The target is a DUF6318 domain-containing protein from Cellulomonas, and the sequence shown may be just one domain of it. The site of interest is formed mostly by strands, with contributions from loops and a helix.

Target sequence: MTSGPDQDVTVAPTPPAALDGPATADNAMLVGKYFIQLIPYVIATGETAQWDALSGPDCKFCASARELGLEVATEGQRVTGGAIDVGFGHASEAEEEGVFSASIDYVEHPSQRIAADGTVLKDYPEATTARAHLELRWAEGSWKILGASSDDLGSA

The starting design is a 66-residue helical minibinder: MSMEEIWNEYIEMYKKYFKNNKKSKIKLLFFYYYPKLEELYLEGDDEEEMKELFEEFLEELEELIK

In silico complex, binder last:
Amino acid sequence: MTSGPDQDVTVAPTPPAALDGPATADNAMLVGKYFIQLIPYVIATGETAQWDALSGPDCKFCASARELGLEVATEGQRVTGGAIDVGFGHASEAEEEGVFSASIDYVEHPSQRIAADGTVLKDYPEATTARAHLELRWAEGSWKILGASSDDLGSA
Amino acid sequence: MSMEEIWNEYIEMYKKYFKNNKKSKIKLLFFYYYPKLEELYLEGDDEEEMKELFEEFLEELEELIK
């Protein structure tokens, strides 16, 4: 298992067995971790297939991250760094059947987004720790992310 | 220590640190080892590697809290 700031974000994270169910809180948490790990991959590569498979139709976070990944790819930009390591996660059943709420700690390592001409467009020089909050639904044999937000836990 | 005991102790230390410690290097250390130890625990077949990795973690943690 790889970890740390030097991970290659252009390598897709391994899909977990939890993607195939059953619909349990533990599997929701594992799918949530996988979805968070997909973020730097989508932004760095513009490869949206697995992201789209998990993105719920009304998930604004999902649409925003997707849009950024496509912008990077289509405008000839590149990303350095930005690897994510996930830590403690927990999920519980929500009131609606088949819906789960997950809370997942993670660190996002330093990163830059660079234009085609070499201009630094964004510079995030410090690792940041955060807690992601996800809602997930299992329906019709698959998971969908219904929404996501993040609480800043401070600079690392 | 068994794999279960190692994992439980690591998790308890992890939870304690996010309540009681603001040092960024310690947080980074926990995030570095978390996926590595979790994978070994879930696979369940390399107790010796898990022990060695946990000992490395403890040594690095001790240096940071010195």

All structures and outcomes here are computed, and none is measured in an experiment. Each variant is built on the best design so far and compared with it. Every change is to the binder, and the starting design has no reliably predicted position on the target.

What happens when the second helix receives S24F, K27Y and Y34N? The predicted effect is negative. Two aromatic rings are added and another gives way to a small amide, but neither version docks convincingly, so there are no trustworthy contacts to explain the decline.

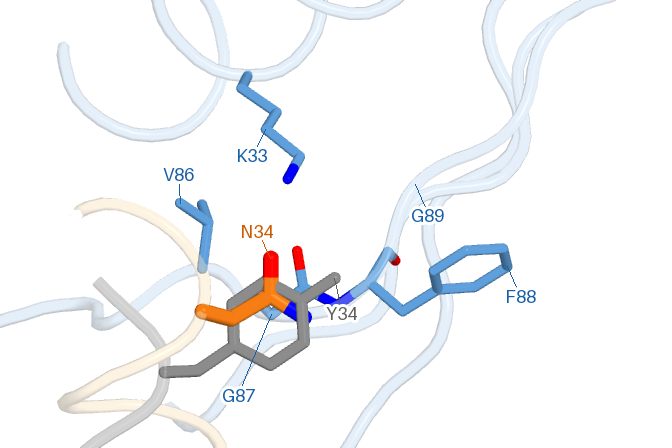
Y34N near target Lys33, Val86, Gly87 and Phe88, with the old side chain in gray, the new one in orange and target residues in blue. These views use one predicted model apiece and draw its polar contacts as dashes; the text counts only contacts that most of the models share.

How does the starting design fare with F31Y and E39R? The pair is expected to hurt. It adds a hydroxyl to one ring and reverses a charge, both in the second helix, and the binder's placement remains uncertain.

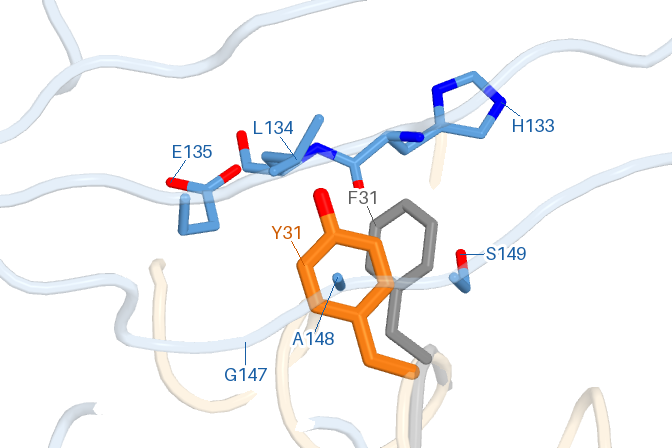
F31Y near target His133, Leu134 and Glu135, with the old binder overlaid on the variant's position.

What do Y32F and E38L do? Their predicted effect is negative. Removing a hydroxyl and a carboxylate makes the second helix more hydrophobic, but that does not produce a dependable interface.

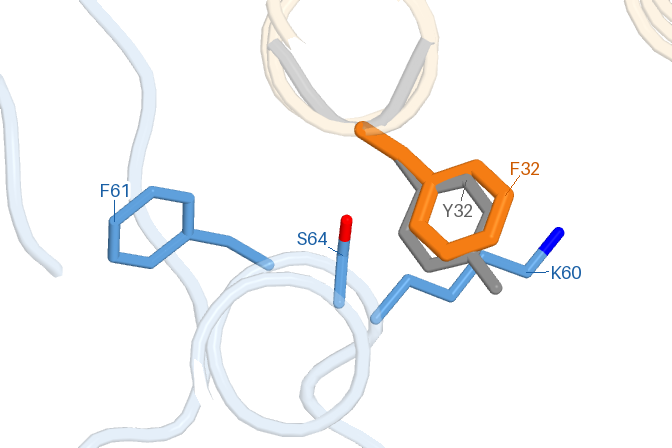
Y32F near target Lys60, Phe61 and Ser64, with the old binder overlaid on the variant's position.

What follows from Y14L in the first helix and S24A in the second? These changes are expected to hurt. Both positions lose a hydroxyl and become aliphatic, and there is no credible complex in which to seek the cause. The starting design stays in place.

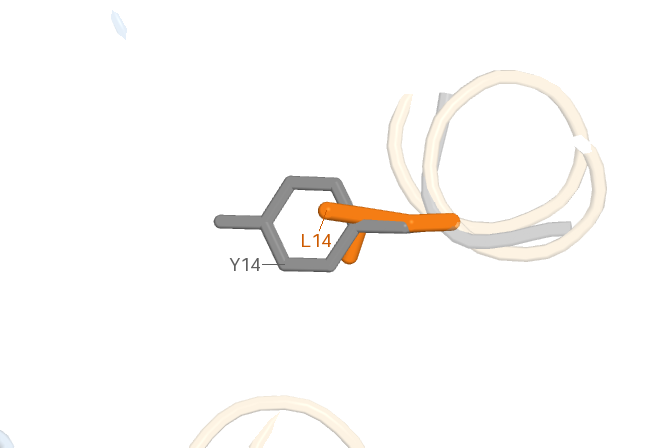
Y14L, with the old binder overlaid on the variant's position and no target residue close enough to draw.

What if the same positions take Y14W and S24M? The predicted effect is strongly positive, and a well-defined complex appears. The binder's Trp14 lies against target Gly87, Phe88 and Asp105 and forms a hydrogen bond to Asp105. Tryptophan suits such a spot, offering a broad ring to a flat, partly aromatic surface and an NH to an acid. The binder's Met24 fits its flexible side chain against target Thr128, Thr129, Ser155 and Ala156.

The larger side chains plausibly fill space that the earlier choices could not, although the gain cannot be divided between them. Both are carried forward in what is now the best design so far.

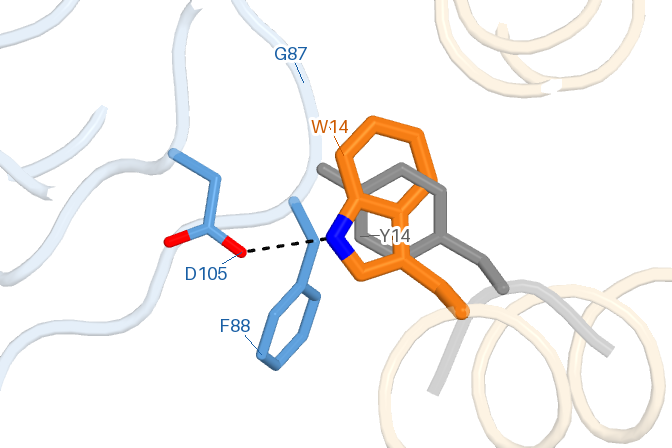
Y14W beside target Gly87, Phe88 and Asp105.

How does this design respond to F18I, L28N and F31I? The changes are expected to hurt badly, and the binder loses its defined position. Beforehand, its Phe18 only grazes target Asp105 and Leu153, and its Leu28 only grazes Val107 and His109. Its Phe31, however, covers the target's strands at Asp85 to Gly87 and Asp105 to Val107. Replacing that flat ring with branched isoleucine is the likeliest cause, though it is not tested alone.

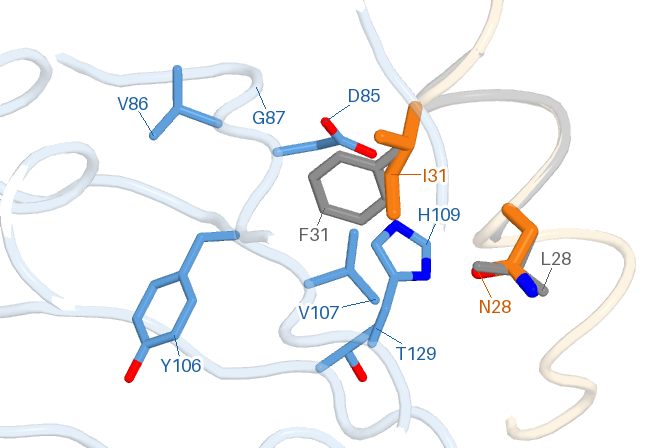
F31I and L28N overlaid on the earlier complex, near target Asp85 to Gly87, Tyr106, Val107 and His109.

What comes of F31M, Y34R and P35L, all in the second helix? The predicted effect is strongly negative, with no reliable docking left. Along with the Phe31 ring, the binder gives up Tyr34, which hydrogen-bonds to target Lys33 and rests on Gly87 and Phe88, and Pro35, which touches target Met1. Arginine could bring a repelling charge close to that lysine, and methionine may be a poor substitute for a rigid ring.

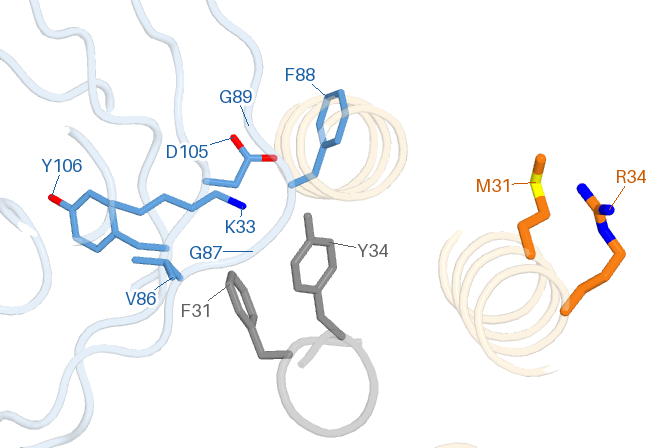
F31M and Y34R overlaid on the earlier complex, near target Lys33, Gly87, Phe88 and Asp105.

How do I11E and F31W turn out? They are expected to hurt severely, and the modelled complex is no longer credible. The binder's Ile11, in the first helix, makes a hydrophobic contact with target Phe88, for which charged glutamate is poorly suited. Tryptophan keeps position 31 aromatic but may be too large for the space on the strands. Either change could be responsible.

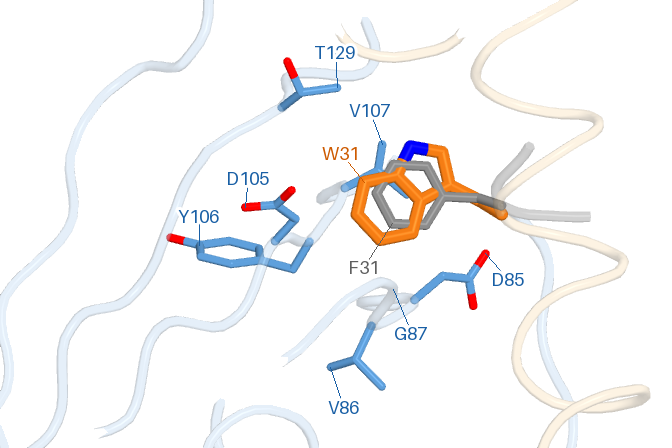
F31W near target Asp85 to Gly87 and Asp105 to Val107.

What is the result of F18Y with L28F? The predicted effect is negative and large, leaving the binder's placement in doubt. The original residues make only glancing contact, Phe18 with target Asp105 and Leu153, and Leu28 with target Val107 and His109, so lost contacts explain little. Both replacements are bigger, and crowding is one possibility.

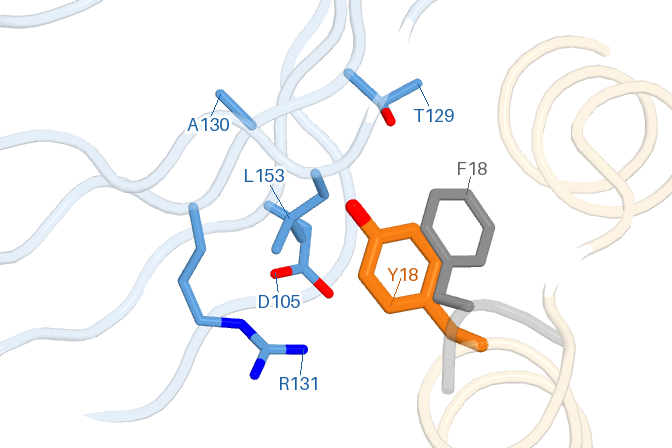
F18Y near target Asp105, Arg131 and Leu153.

What about I11F, F18H and F31I? This set is expected to hurt greatly, and it has no settled position on the target. It alters the binder's contact with target Phe88, puts a polar ring where Phe18 skims target Asp105 and Leu153, and removes the Phe31 ring from the strands. F31I is shared with an earlier losing variant, which adds to the suspicion without isolating it.

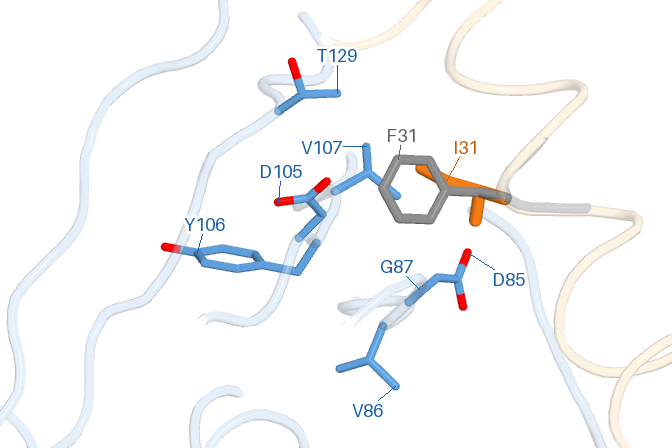
F31I overlaid on the earlier complex, near target Asp85 to Gly87 and Asp105 to Val107.

How do K27R and E38Y affect the design? Their predicted effect is strongly negative, although the binder still docks. Its Lys27 lies against target Thr129 and hydrogen-bonds both to that residue and to the backbone of Leu153. Arg27 keeps the Thr129 interactions but loses the backbone bond, perhaps because its broad tip fits less well than a compact amine. The binder's Glu38 just reaches target Lys33, whereas Tyr38 makes no lasting contact, so a weak charge attraction may be lost too.

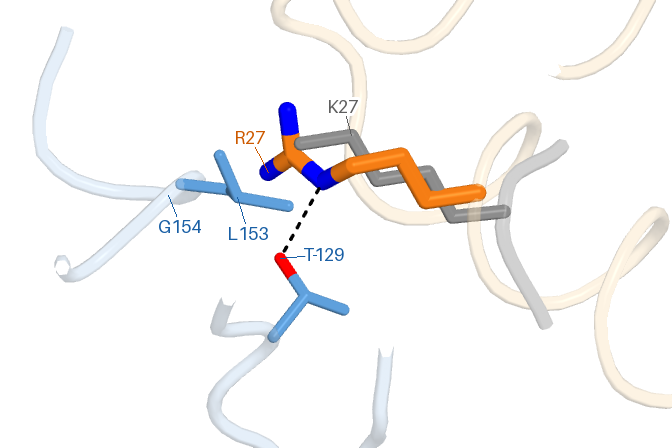
K27R beside target Thr129, Leu153 and Gly154.

What happens with F18I in the first helix and E47Y and I65L in the third? The combination is expected to help. The binder's Ile18 keeps the light contact with target Asp105 and Leu153 and also brushes Arg131. Positions 47 and 65 have no persistent contact with the target before or after, so the contacts do not clearly explain the gain. They also show that a design can improve while Lys27's bond to target Leu153 drops out, as it does here.

All three changes are carried forward. F18I evidently can be tolerated, which points to L28N or F31I in the earlier variant that contained it.

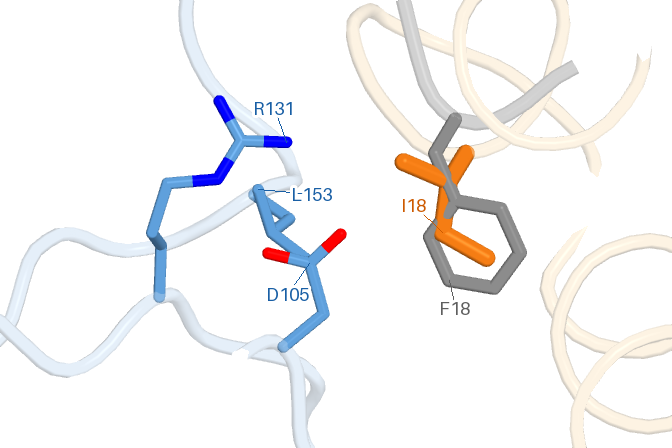
F18I beside target Asp105, Arg131 and Leu153.

Where do K27T and F31L take this design? They are expected to hurt a great deal, and the docking becomes unreliable. Threonine is probably too short to reproduce Lys27's packing and hydrogen bond with target Thr129. Leucine keeps position 31 hydrophobic but lacks the flat face that Phe31 presents to the target's strands.

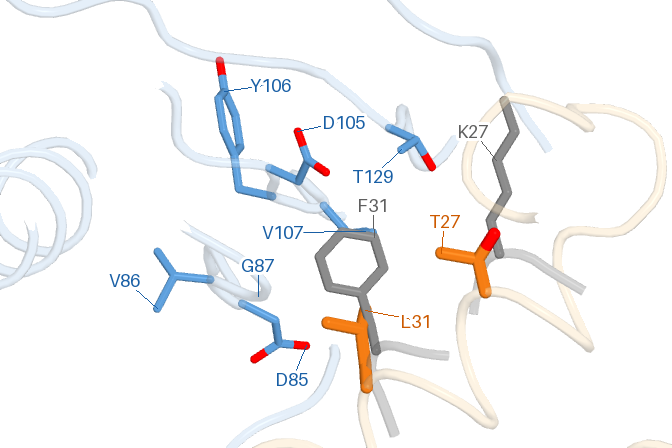
F31L and K27T near target Asp85 to Gly87, Asp105 to Val107 and Thr129.

And F31Y together with E38D? The predicted effect is strongly negative, with no dependable complex. Chemically these are small steps: a hydroxyl on the ring that covers the target's strands, and a shorter acid at the fringe near target Lys33. Since Glu38 makes so little contact, a lack of room for the hydroxyl seems the better explanation, but it remains an inference.

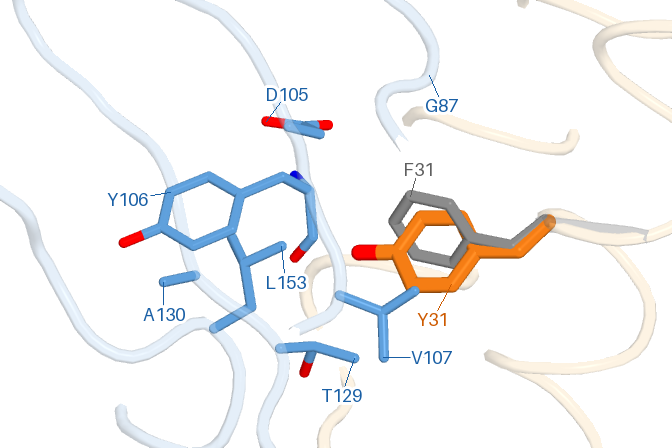
F31Y overlaid on the earlier complex, near target Gly87, Asp105 to Val107 and Thr129.

What is the effect of K16Y and K19S in the first helix, with K23N in the following loop? The predicted effect is positive. The binder's Lys19 rests on target Leu153 but holds its positive charge close to target Arg131. Ser19 gives up that packing and forms a hydrogen bond to the arginine, while positions 16 and 23 stay clear of the target. Trading repulsion for a hydrogen bond is a plausible reason for the gain, though the other changes may contribute. All three are kept, and in this design Lys27 again bonds to the backbone of target Leu153.

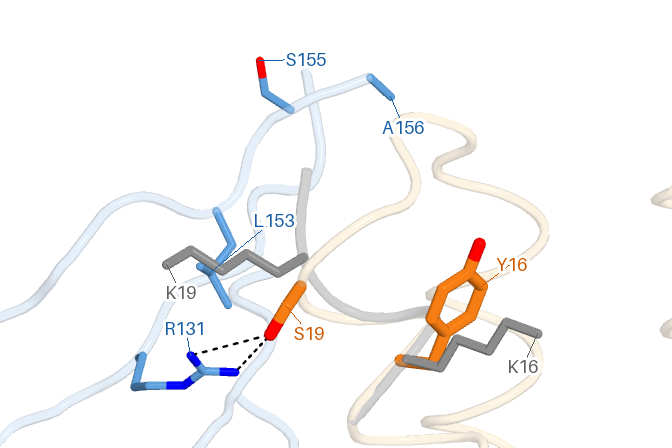
K19S and K16Y, shown with target Arg131, Leu153, Ser155 and Ala156.

How does the design fare with S19D, K27V and F31L? The set is expected to hurt substantially, and the binder cannot be placed with assurance. Aspartate might pair with target Arg131, where Ser19 forms its hydrogen bond, but its own effect cannot be read here. Valine cannot make Lys27's hydrogen bonds to target Thr129 and Leu153, and the Phe31 ring is again missing from the strands.

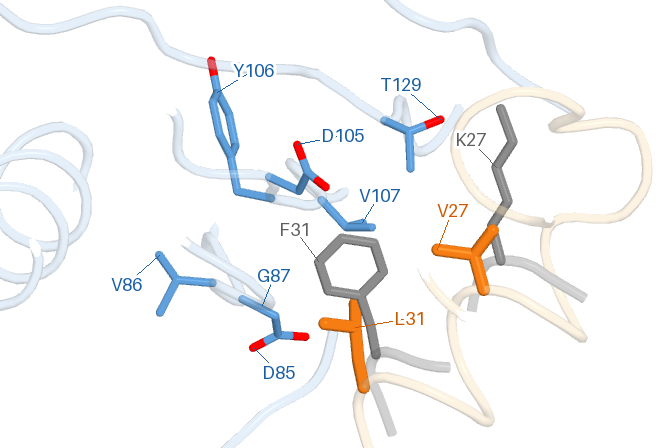
F31L and K27V near target Asp85 to Gly87, Asp105 to Val107 and Thr129.

What do I11V, I18S and K27L bring? Their predicted effect is heavily negative, and no convincing complex remains even with Phe31 present. Valine offers less surface to target Phe88, serine shrinks the light contact with target Asp105, Arg131 and Leu153, and leucine removes Lys27's hydrogen-bonding tip. The losses may add up, and none can be singled out.

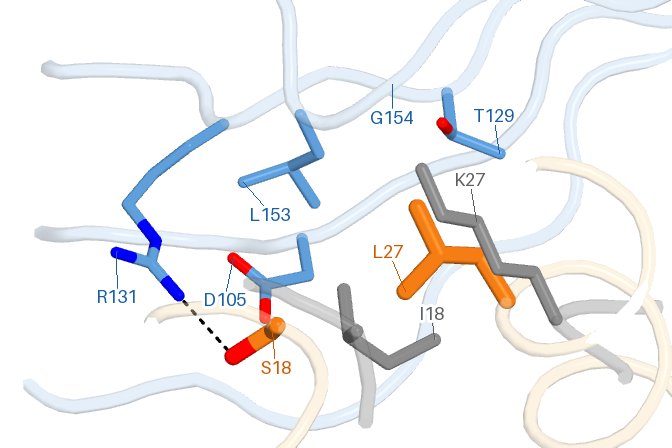
K27L and I18S near target Asp105, Thr129, Arg131 and Leu153.

The best design overall carries Y14W, K16Y, F18I, K19S, K23N, S24M, E47Y and I65L. It has a confidently modelled interface and is predicted to be far better than the start.

Its sequence is: MSMEEIWNEYIEMWKYYISNNKNMKIKLLFFYYYPKLEELYLEGDDYEEMKELFEEFLEELEELLK

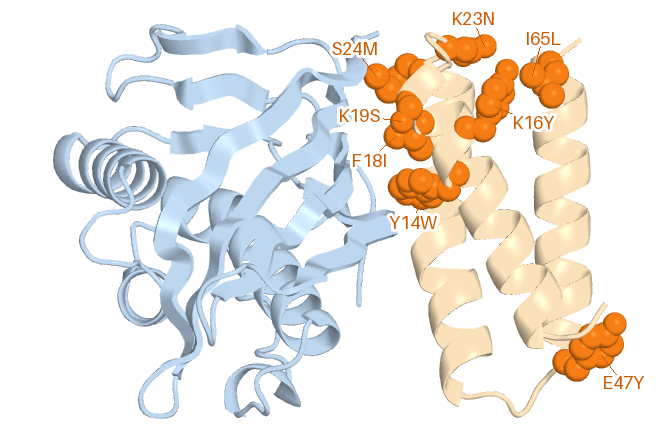
The whole final complex, with the target in pale blue, the binder in pale orange and side chains that differ from the start as orange spheres.

Against this target, the predictions favor two helices laying aromatic and hydrophobic side chains across the strands. The binder's Phe31 covers target Asp85 to Gly87 and Asp105 to Val107. Its Trp14 and Tyr34 lie on target Gly87 and Phe88 and hydrogen-bond to Asp105 and Lys33 respectively, while its Ile11 and Lys15 also rest on Phe88. Further along, the predictions favor a long, flexible methionine at position 24 against target Ala127 to Thr129, Ser155 and Ala156. They also favor lysine at 27, reaching target Thr129 and the Leu153 backbone, and a small polar residue at 19 beside target Arg131.

They argue against replacing the binder's Phe31 or Lys27, even with close relatives, and more tentatively against positive charge facing target Arg131 or Lys33, an acid at position 11, or added bulk at 18 and 28. Because every variant combines changes, these preferences are inferred from patterns and are not established for any single residue.